# Side-chain swaps in a minibinder against a DUF4240 domain-containing protein

The starting design is a 66-residue helical minibinder that lays its second helix across the target, a DUF4240 domain-containing protein. Every structure here is computed, and each swap's effect is inferred from how favorably a prediction rates the interface, with nothing measured.

Target sequence: MTWADFWALTATLNGRATEANCHRLAKRLSRRPLPDITAFAEHHAEALYRLDQEQFGSLPVIGMTTETGGPFPQSGDSFLYARCAVVAAGRQTWENALADPAEFAPYTSLDYDGERLLYIPDEAYELATGKEWHRGTRYCYESFSNKEGWPHLRT

Starting binder: MTEKQEKRVRELEEELRKIYEEKMADGKLSSVLKKMVKRKVKSLLELIEIGGPSVRDEVLKVLRKI

This is the structural model for those sequences.
């Protein structure tokens, strides 16, 4: 599976990781050979991993403030969901965000909440096989996993 | 607690309620639904870390129901 194939499948989401859109993509993916599901999961994890950088994760959540009126920080999971929203928006948005944090910033809004993107490979595998997804990927998409993207963390 | 923080807590609570209602209808919880529950609980706990005492109190009420 090429990156072009990954983005063509991801276009099923029509730019938004809604429940219906994610289910539709999982159904399309489930009808492909199992190696295609596995390869999709690898690209999916890598796309999220490449966005796992301090310059994007340090941005505040748009539309939220702390009780003292200050910027509301992205949590680990809110940052993951923002990255999911960027991937769901498609190849051009993902490339633009990688090049410029200002292009990432709108996706920190909880209105975008891309969480459901995370489960697409799991749902596709379960639809295809009736079994739980237990496979890892080469890239870990959990926040702070991309060490090169977080030069100020002590690990 | 701000209006947006409260909205987020209510959204997470409602999503958890829907997942458990789906389990009751089917008599089991799928592996995807189990992962979603774990992640939503983690998201609620992260709101405690960021929010003030009123967010903590409200999140704890939701978690005690689970």
């Amino acid at each position: 599976m090429t990156w072009a194939d990954f983005w063509a499948l991801t276009a099923t989401l029509n730019g938004r990781a809604t429940e219906a859109n994610c289910h539709r993509l999982a159904k399309r993916l489930s009808r492909r050979p199992l190696p295609d599901i596995t390869a999709f999961a690898e690209h999916h994890a890598e796309a999220l991993y490449r966005l796992d950088q301090e310059q994007f994760g340090s941005l505040p959540v748009i539309g939220m403030t702390t009780e003292t009126g200050g910027p509301f920080p992205q949590s680990g999971d809110s940052f993951l969901y923002a990255r999911c929203a960027v991937v769901a928006a498609g190849r051009q948005t993902w490339e633009n965000a990688l090049a410029d944090p200002a292009e990432f910033a709108p996706y920190t809004s909880l209105d975008y909440d891309g969480e459901r993107l995370l489960y697409i490979p799991d749902e596709a595998y379960e639809l295809a096989t009736g079994k739980e997804w237990h496979r890892g990927t080469r890239y870990c998409y959990e926040s702070f996993s991309n060490k090169e993207g977080w030069p100020h963390l002590r690990t | 607690m701000t209006e947006k923080q409260e909205k987020r807590v209510r959204e997470l609570e409602e999503e958890l309620r829907k997942i458990y209602e789906e389990k009751m209808a089917d008599g089991k919880l799928s592996s995807v639904l189990k992962k979603m529950v774990k992640r939503k609980v983690k998201s609620l706990l992260e709101l405690i870390e960021i929010g003030g005492p009123s967010v903590r109190d409200e999140v704890l009420k939701v978690l005690r129901k689970i």

The binder's Lys35, Arg39, Lys40 and Lys42 form salt bridges with an acidic target surface. Toward one end of that helix, binder Val32 and Met36 rest on target Tyr119; at the other, binder Ile50 meets target Phe72 and Pro73.

Each variant is made from, and compared with, the best design so far, called the incumbent. Swaps always refer to the binder.

## R39W, I50V, V55H

Q: What follows from R39W, I50V and V55H?

A: They are predicted to diminish binding greatly, leaving no reliable pose. Tryptophan gives up binder Arg39's salt bridges to target Asp77 and Glu142, and valine shortens the side chain facing target Phe72. Either could matter.

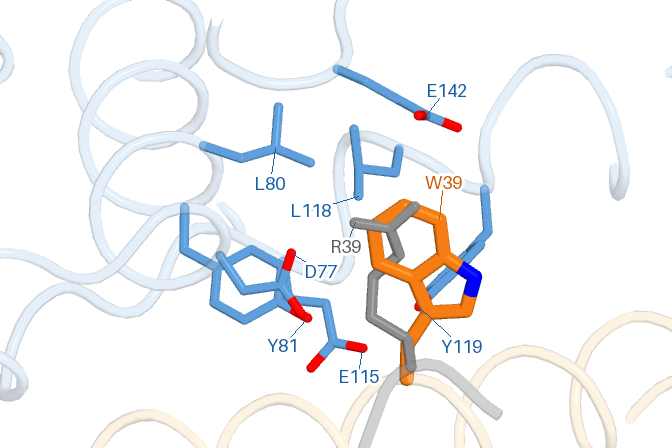
R39W near target Asp77, Tyr81 and Glu142, with the old side chain gray, the new orange and target residues blue. Only one of the repeated predictions is pictured each time, with dashes for its possible hydrogen bonds; a bond that most other predictions lack is treated as absent in the text.

## K34I, K42M, E46D

Q: How do K34I, K42M and E46D fare?

A: This is expected to be a much weaker binder, with uncertain placement. Methionine cannot keep binder Lys42's salt bridge to target Asp77, and the shorter aspartate may miss Glu46's hydrogen bond to target Ser75.

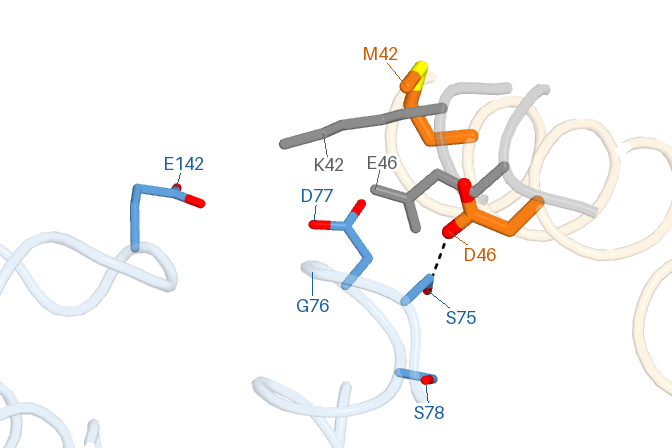
E46D and K42M near target Ser75 and Asp77.

## R39W, K42R, V55M

Q: What about R39W alongside K42R and V55M?

A: The swaps are predicted to diminish binding. Binder Trp39 lies against target Leu80, Leu118 and Tyr141, while binder Arg42 pairs with target Asp77 and Glu142. The new packing apparently fails to replace arginine at 39.

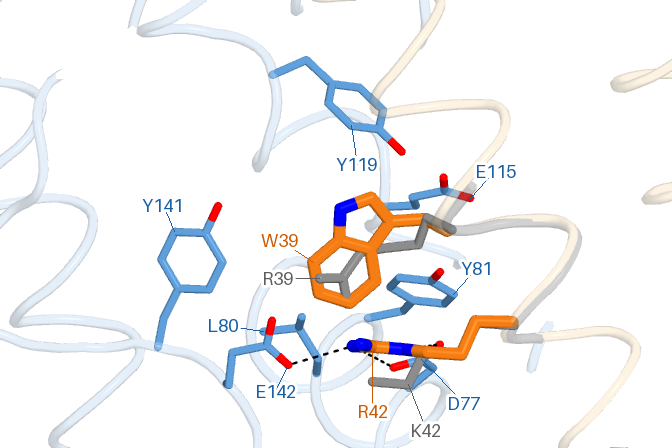
R39W and K42R near target Asp77, Leu80, Tyr141 and Glu142.

## K40Y, K42D, I50L

Q: What happens with K40Y, K42D and I50L?

A: A weaker binder is expected, and no pose is trustworthy. Binder Lys40 and Lys42 lose the charges that paired with target Glu115 and Asp77, and aspartate may repel the latter.

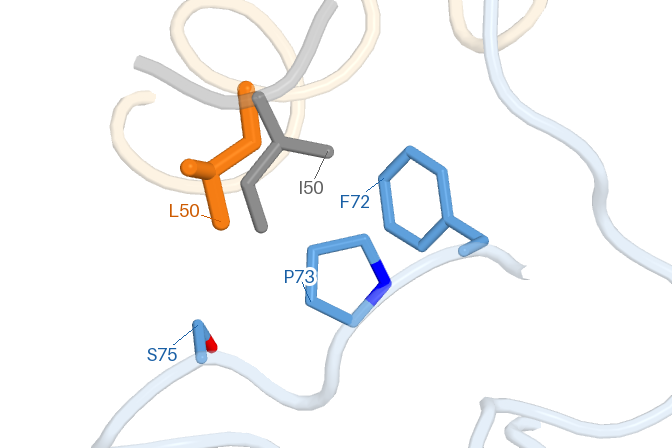
I50L near target Phe72 and Pro73.

## V32L, R39K, E46L

Q: Where do V32L, R39K and E46L lead?

A: Predicted binding is essentially unchanged, so the incumbent stays. Binder Lys39 keeps arginine's salt bridges, suggesting that charge is what counts there. Leu32 additionally reaches target Glu123, while Leu46 touches target Ser75 without hydrogen bonding.

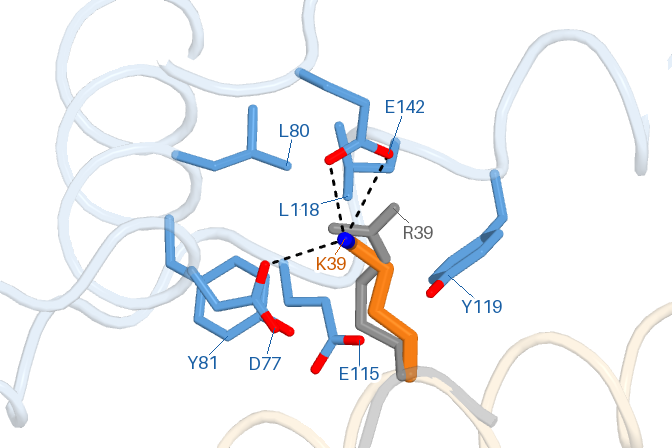
R39K near target Asp77, Tyr81 and Glu142.

## E46L, I50Y

Q: And if E46L comes with I50Y?

A: The pair is predicted to diminish binding, with no dependable pose. Binder Leu46 was tolerated in other company, so tyrosine may be too bulky for Ile50's place against target Phe72 and Pro73.

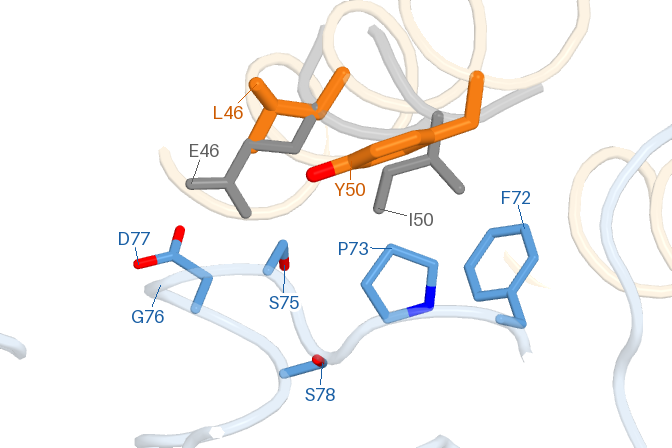
I50Y and E46L near target Phe72, Pro73 and Ser75.

## M1W, K4S, R39A

Q: What do M1W, K4S and R39A do?

A: The variant is expected to be a weaker binder, and its position is unresolved. Binder Met1 and Lys4 were peripheral, whereas alanine at 39 can neither pair with the target's acids nor reach its Tyr81.

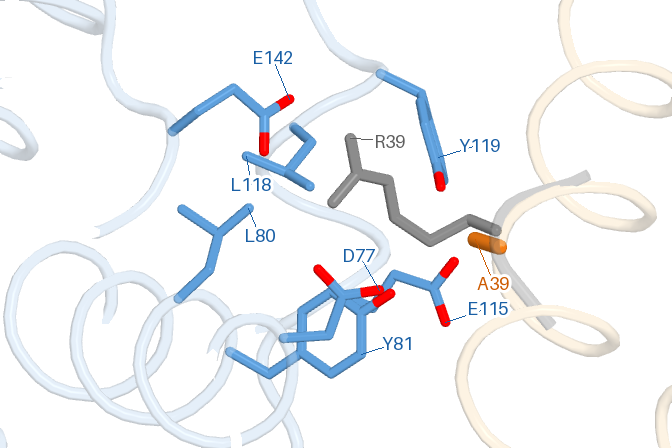
R39A near target Asp77, Tyr81 and Glu142.

## R8H, I50E, S54R

Q: How does the design take R8H, I50E and S54R?

A: These are predicted to diminish binding, and docking becomes uncertain. Glutamate brings charge toward nonpolar target Phe72 and Pro73, while histidine probably forfeits binder Arg8's salt bridge to target Asp113.

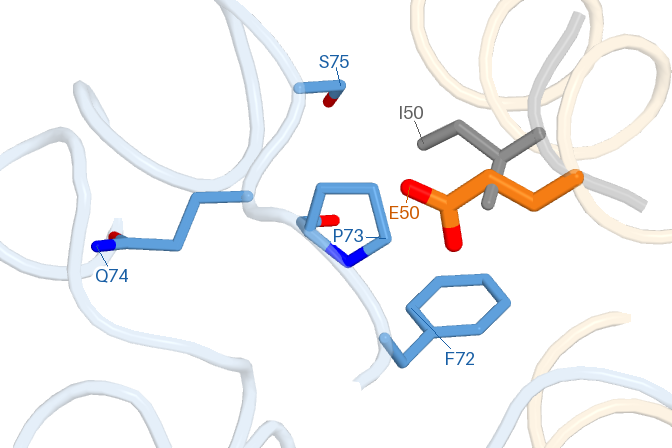
I50E near target Phe72 and Pro73, with the variant laid onto the earlier pose.

## M36Q, S54E

Q: What comes of M36Q with S54E?

A: Binding is predicted to hold about steady, and neither swap is kept. Binder Gln36 rests on target Tyr119 as methionine did. The hydrogen bonds from binder position 54 to target Glu67 and from binder Ser43 to target Tyr81 disappear.

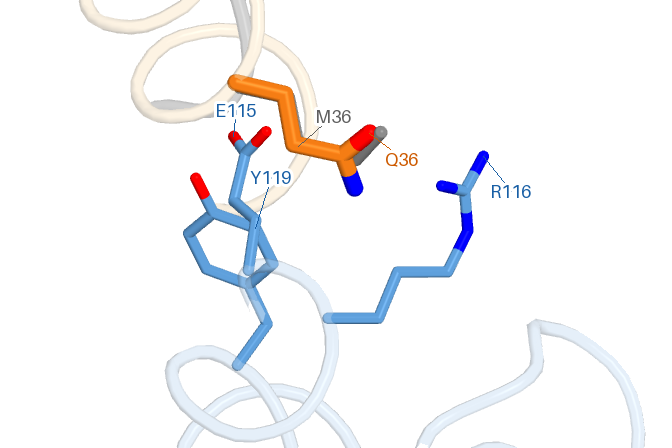
M36Q near target Glu115 and Tyr119.

## R39I, E46R

Q: What is the effect of R39I and E46R?

A: A far weaker binder is expected, without a credible pose. Arginine at 46 might seem suited to target Asp77, but isoleucine removes the charge that already paired with it from binder position 39.

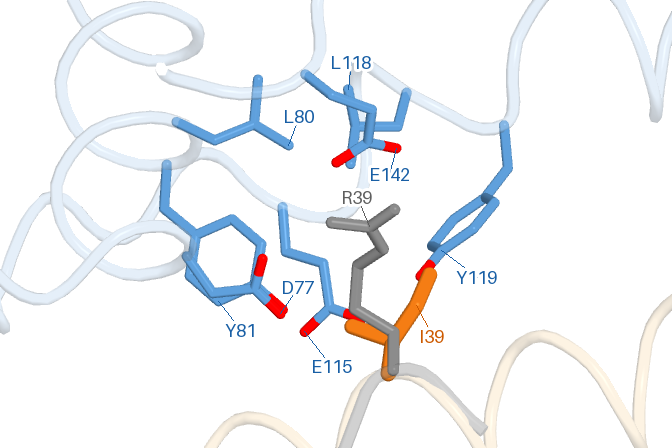
R39I near target Asp77 and Glu142, with the variant laid onto the earlier pose.

## M36Y, K40E, K42F

Q: How do M36Y, K40E and K42F turn out?

A: They are predicted to diminish binding and leave placement in doubt. Binder Glu40 would face its own charge in target Glu115, and Phe42 cannot form a salt bridge with target Asp77.

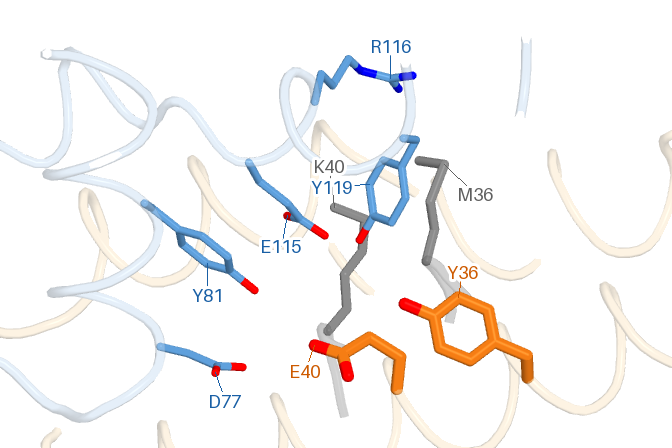
M36Y and K40E near target Glu115 and Tyr119, with the variant laid onto the earlier pose.

## R8E, R39L, G52R

Q: What about R8E, R39L and G52R?

A: This is expected to be a weaker binder, with no settled pose. Both binder arginines that paired with target acids are gone, and Glu8 may repel target Asp113.

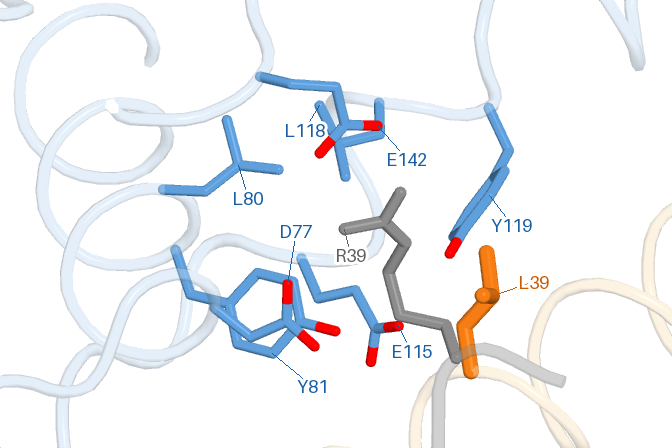
R39L near target Asp77, Leu118 and Glu142.

## K34L, K35N

Q: What results from K34L and K35N?

A: The swaps are predicted to diminish binding, and no convincing pose emerges. Binder Lys34 only grazed the target, but Lys35 engaged target Asp122 and the Trp133 backbone. Short, neutral asparagine is therefore the likelier cause.

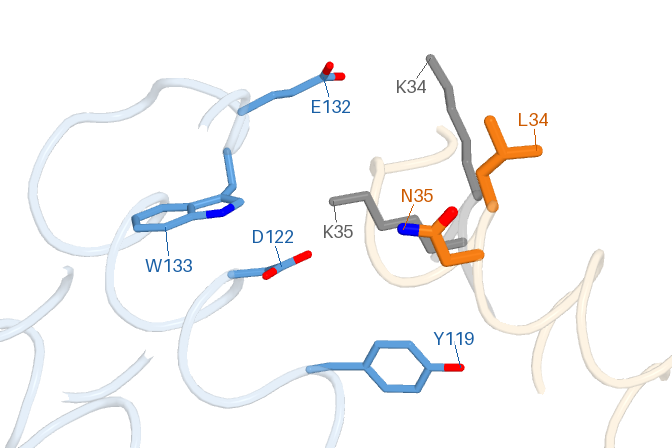
K35N and K34L near target Asp122, Glu132 and Trp133.

## M36Q, S43T

Q: What happens when M36Q accompanies S43T?

A: Together they are predicted to boost binding greatly, and this variant becomes the incumbent. Binder Thr43 keeps serine's hydrogen bond to target Tyr81 and adds hydrogen bonding and packing with target Asp77. Gln36 still rests on target Tyr119. Threonine's extra methyl may position its hydroxyl well, though neither swap is tested alone.

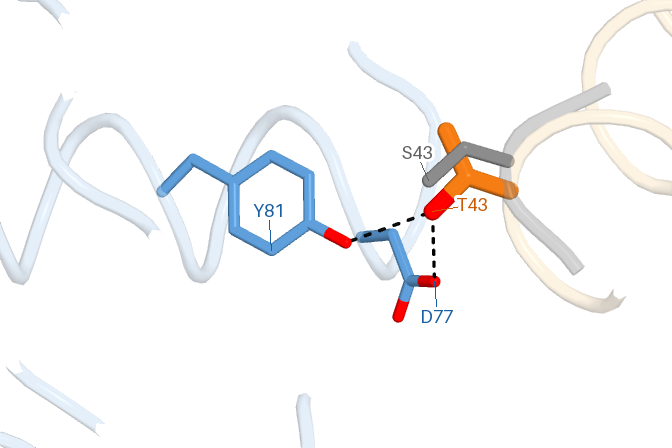
S43T near target Asp77 and Tyr81.

## R8K, E46F

Q: How do R8K and E46F compare?

A: The variant is expected to be a weaker binder. Binder Phe46 reaches target Phe72 and Pro73 but loses glutamate's hydrogen bonds to target Ser75 and the neighboring backbone, and Lys8 gains a salt bridge to target Asp113. Since leucine also lacked those hydrogen bonds and was tolerated once, their loss alone may not explain the result.

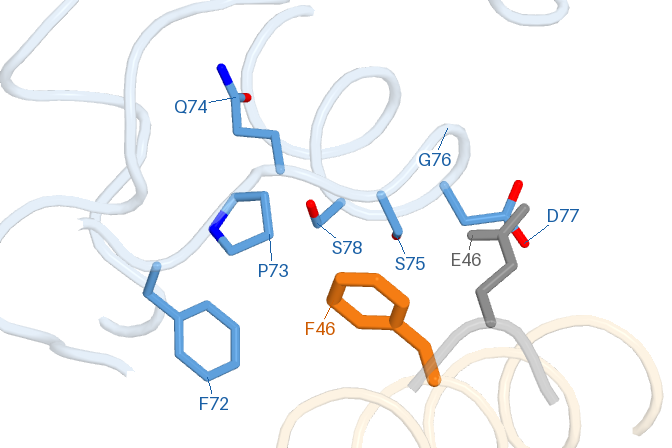
E46F near target Phe72, Pro73 and Ser75.

## K4E, S30T, L47F

Q: Where do K4E, S30T and L47F take the design?

A: They are predicted to boost binding, and all three enter the new incumbent. Binder Leu47 only brushed target Phe72, whereas Phe47 nestles among target Val61, Met64, Phe72, Ser78 and Leu110. The pose shifts, and binder Lys40 gains a salt bridge to target Asp113. Binder Glu4 and Thr30 make no lasting contact, so the ring is the probable, though unisolated, contributor.

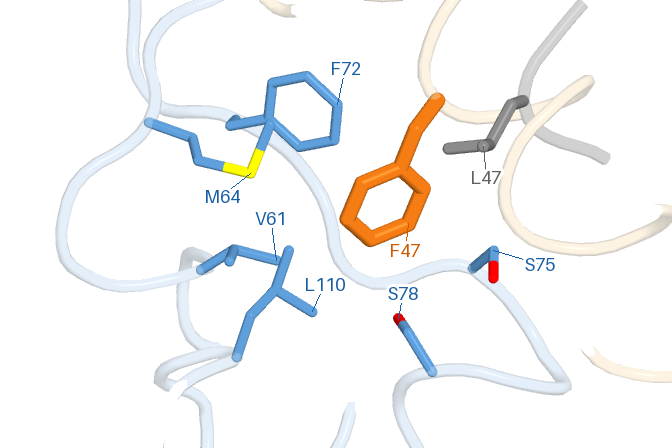
L47F near target Val61, Met64, Phe72 and Leu110.

## L33R, F47I

Q: What do L33R and F47I bring?

A: A much weaker binder is expected, so the incumbent stands. Binder Ile47 loses the ring's contacts, and the pose shifts again. Arg33 pairs with target Glu19 but also approaches positively charged target Arg116, so both swaps may contribute.

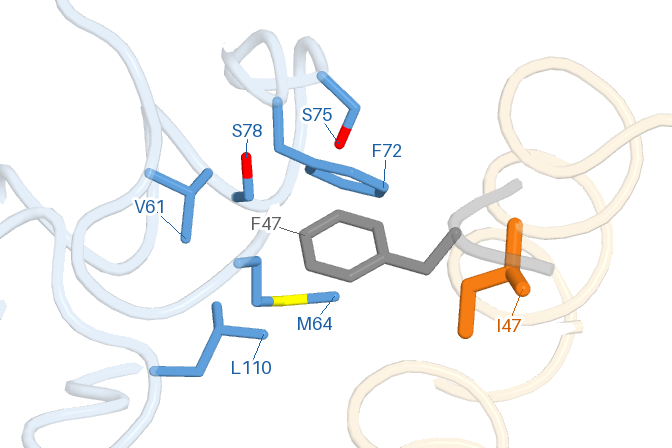
F47I near target Val61, Met64, Phe72 and Leu110.

## The resulting design

The best design overall carries K4E, S30T, M36Q, S43T and L47F. It is expected to be a far stronger binder than the start, and its modelled interface is confident.

Final binder: MTEEQEKRVRELEEELRKIYEEKMADGKLTSVLKKQVKRKVKTLLEFIEIGGPSVRDEVLKVLRKI

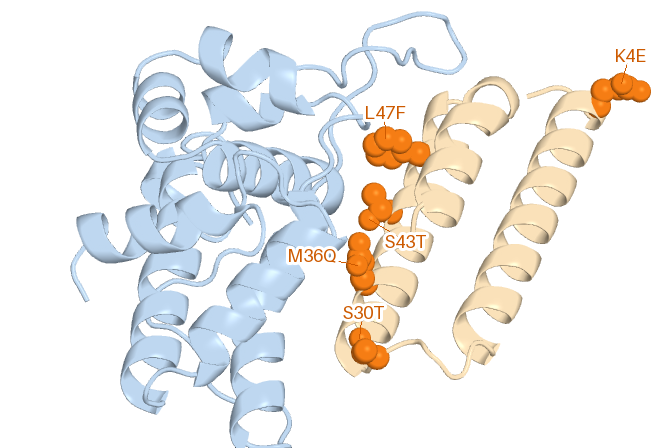
The final complex, with the target pale blue, the binder pale orange and the changed side chains as orange spheres.

## What this target wants

The predictions favor positive side chains along the binder's second helix: position 35 for target Asp122, 39 for Asp77 and Glu142, and 40 for Asp113 and Glu115. Arginine or lysine appears to serve at 39.

They also favor threonine at binder position 43 beside target Asp77 and Tyr81, and phenylalanine at 47 in the largely nonpolar patch around target Met64, Phe72 and Leu110. Binder Val32 and Gln36 cover target Tyr119, Glu46 hydrogen bonds to target Ser75, and Ile50 sits against target Phe72 and Pro73.

The predictions argue against neutralizing 35 or 39, removing the positive charge at 40 or 42, replacing Ile50, or trading the ring at 47 for a smaller side chain. Because every variant combines swaps, each preference remains an inference.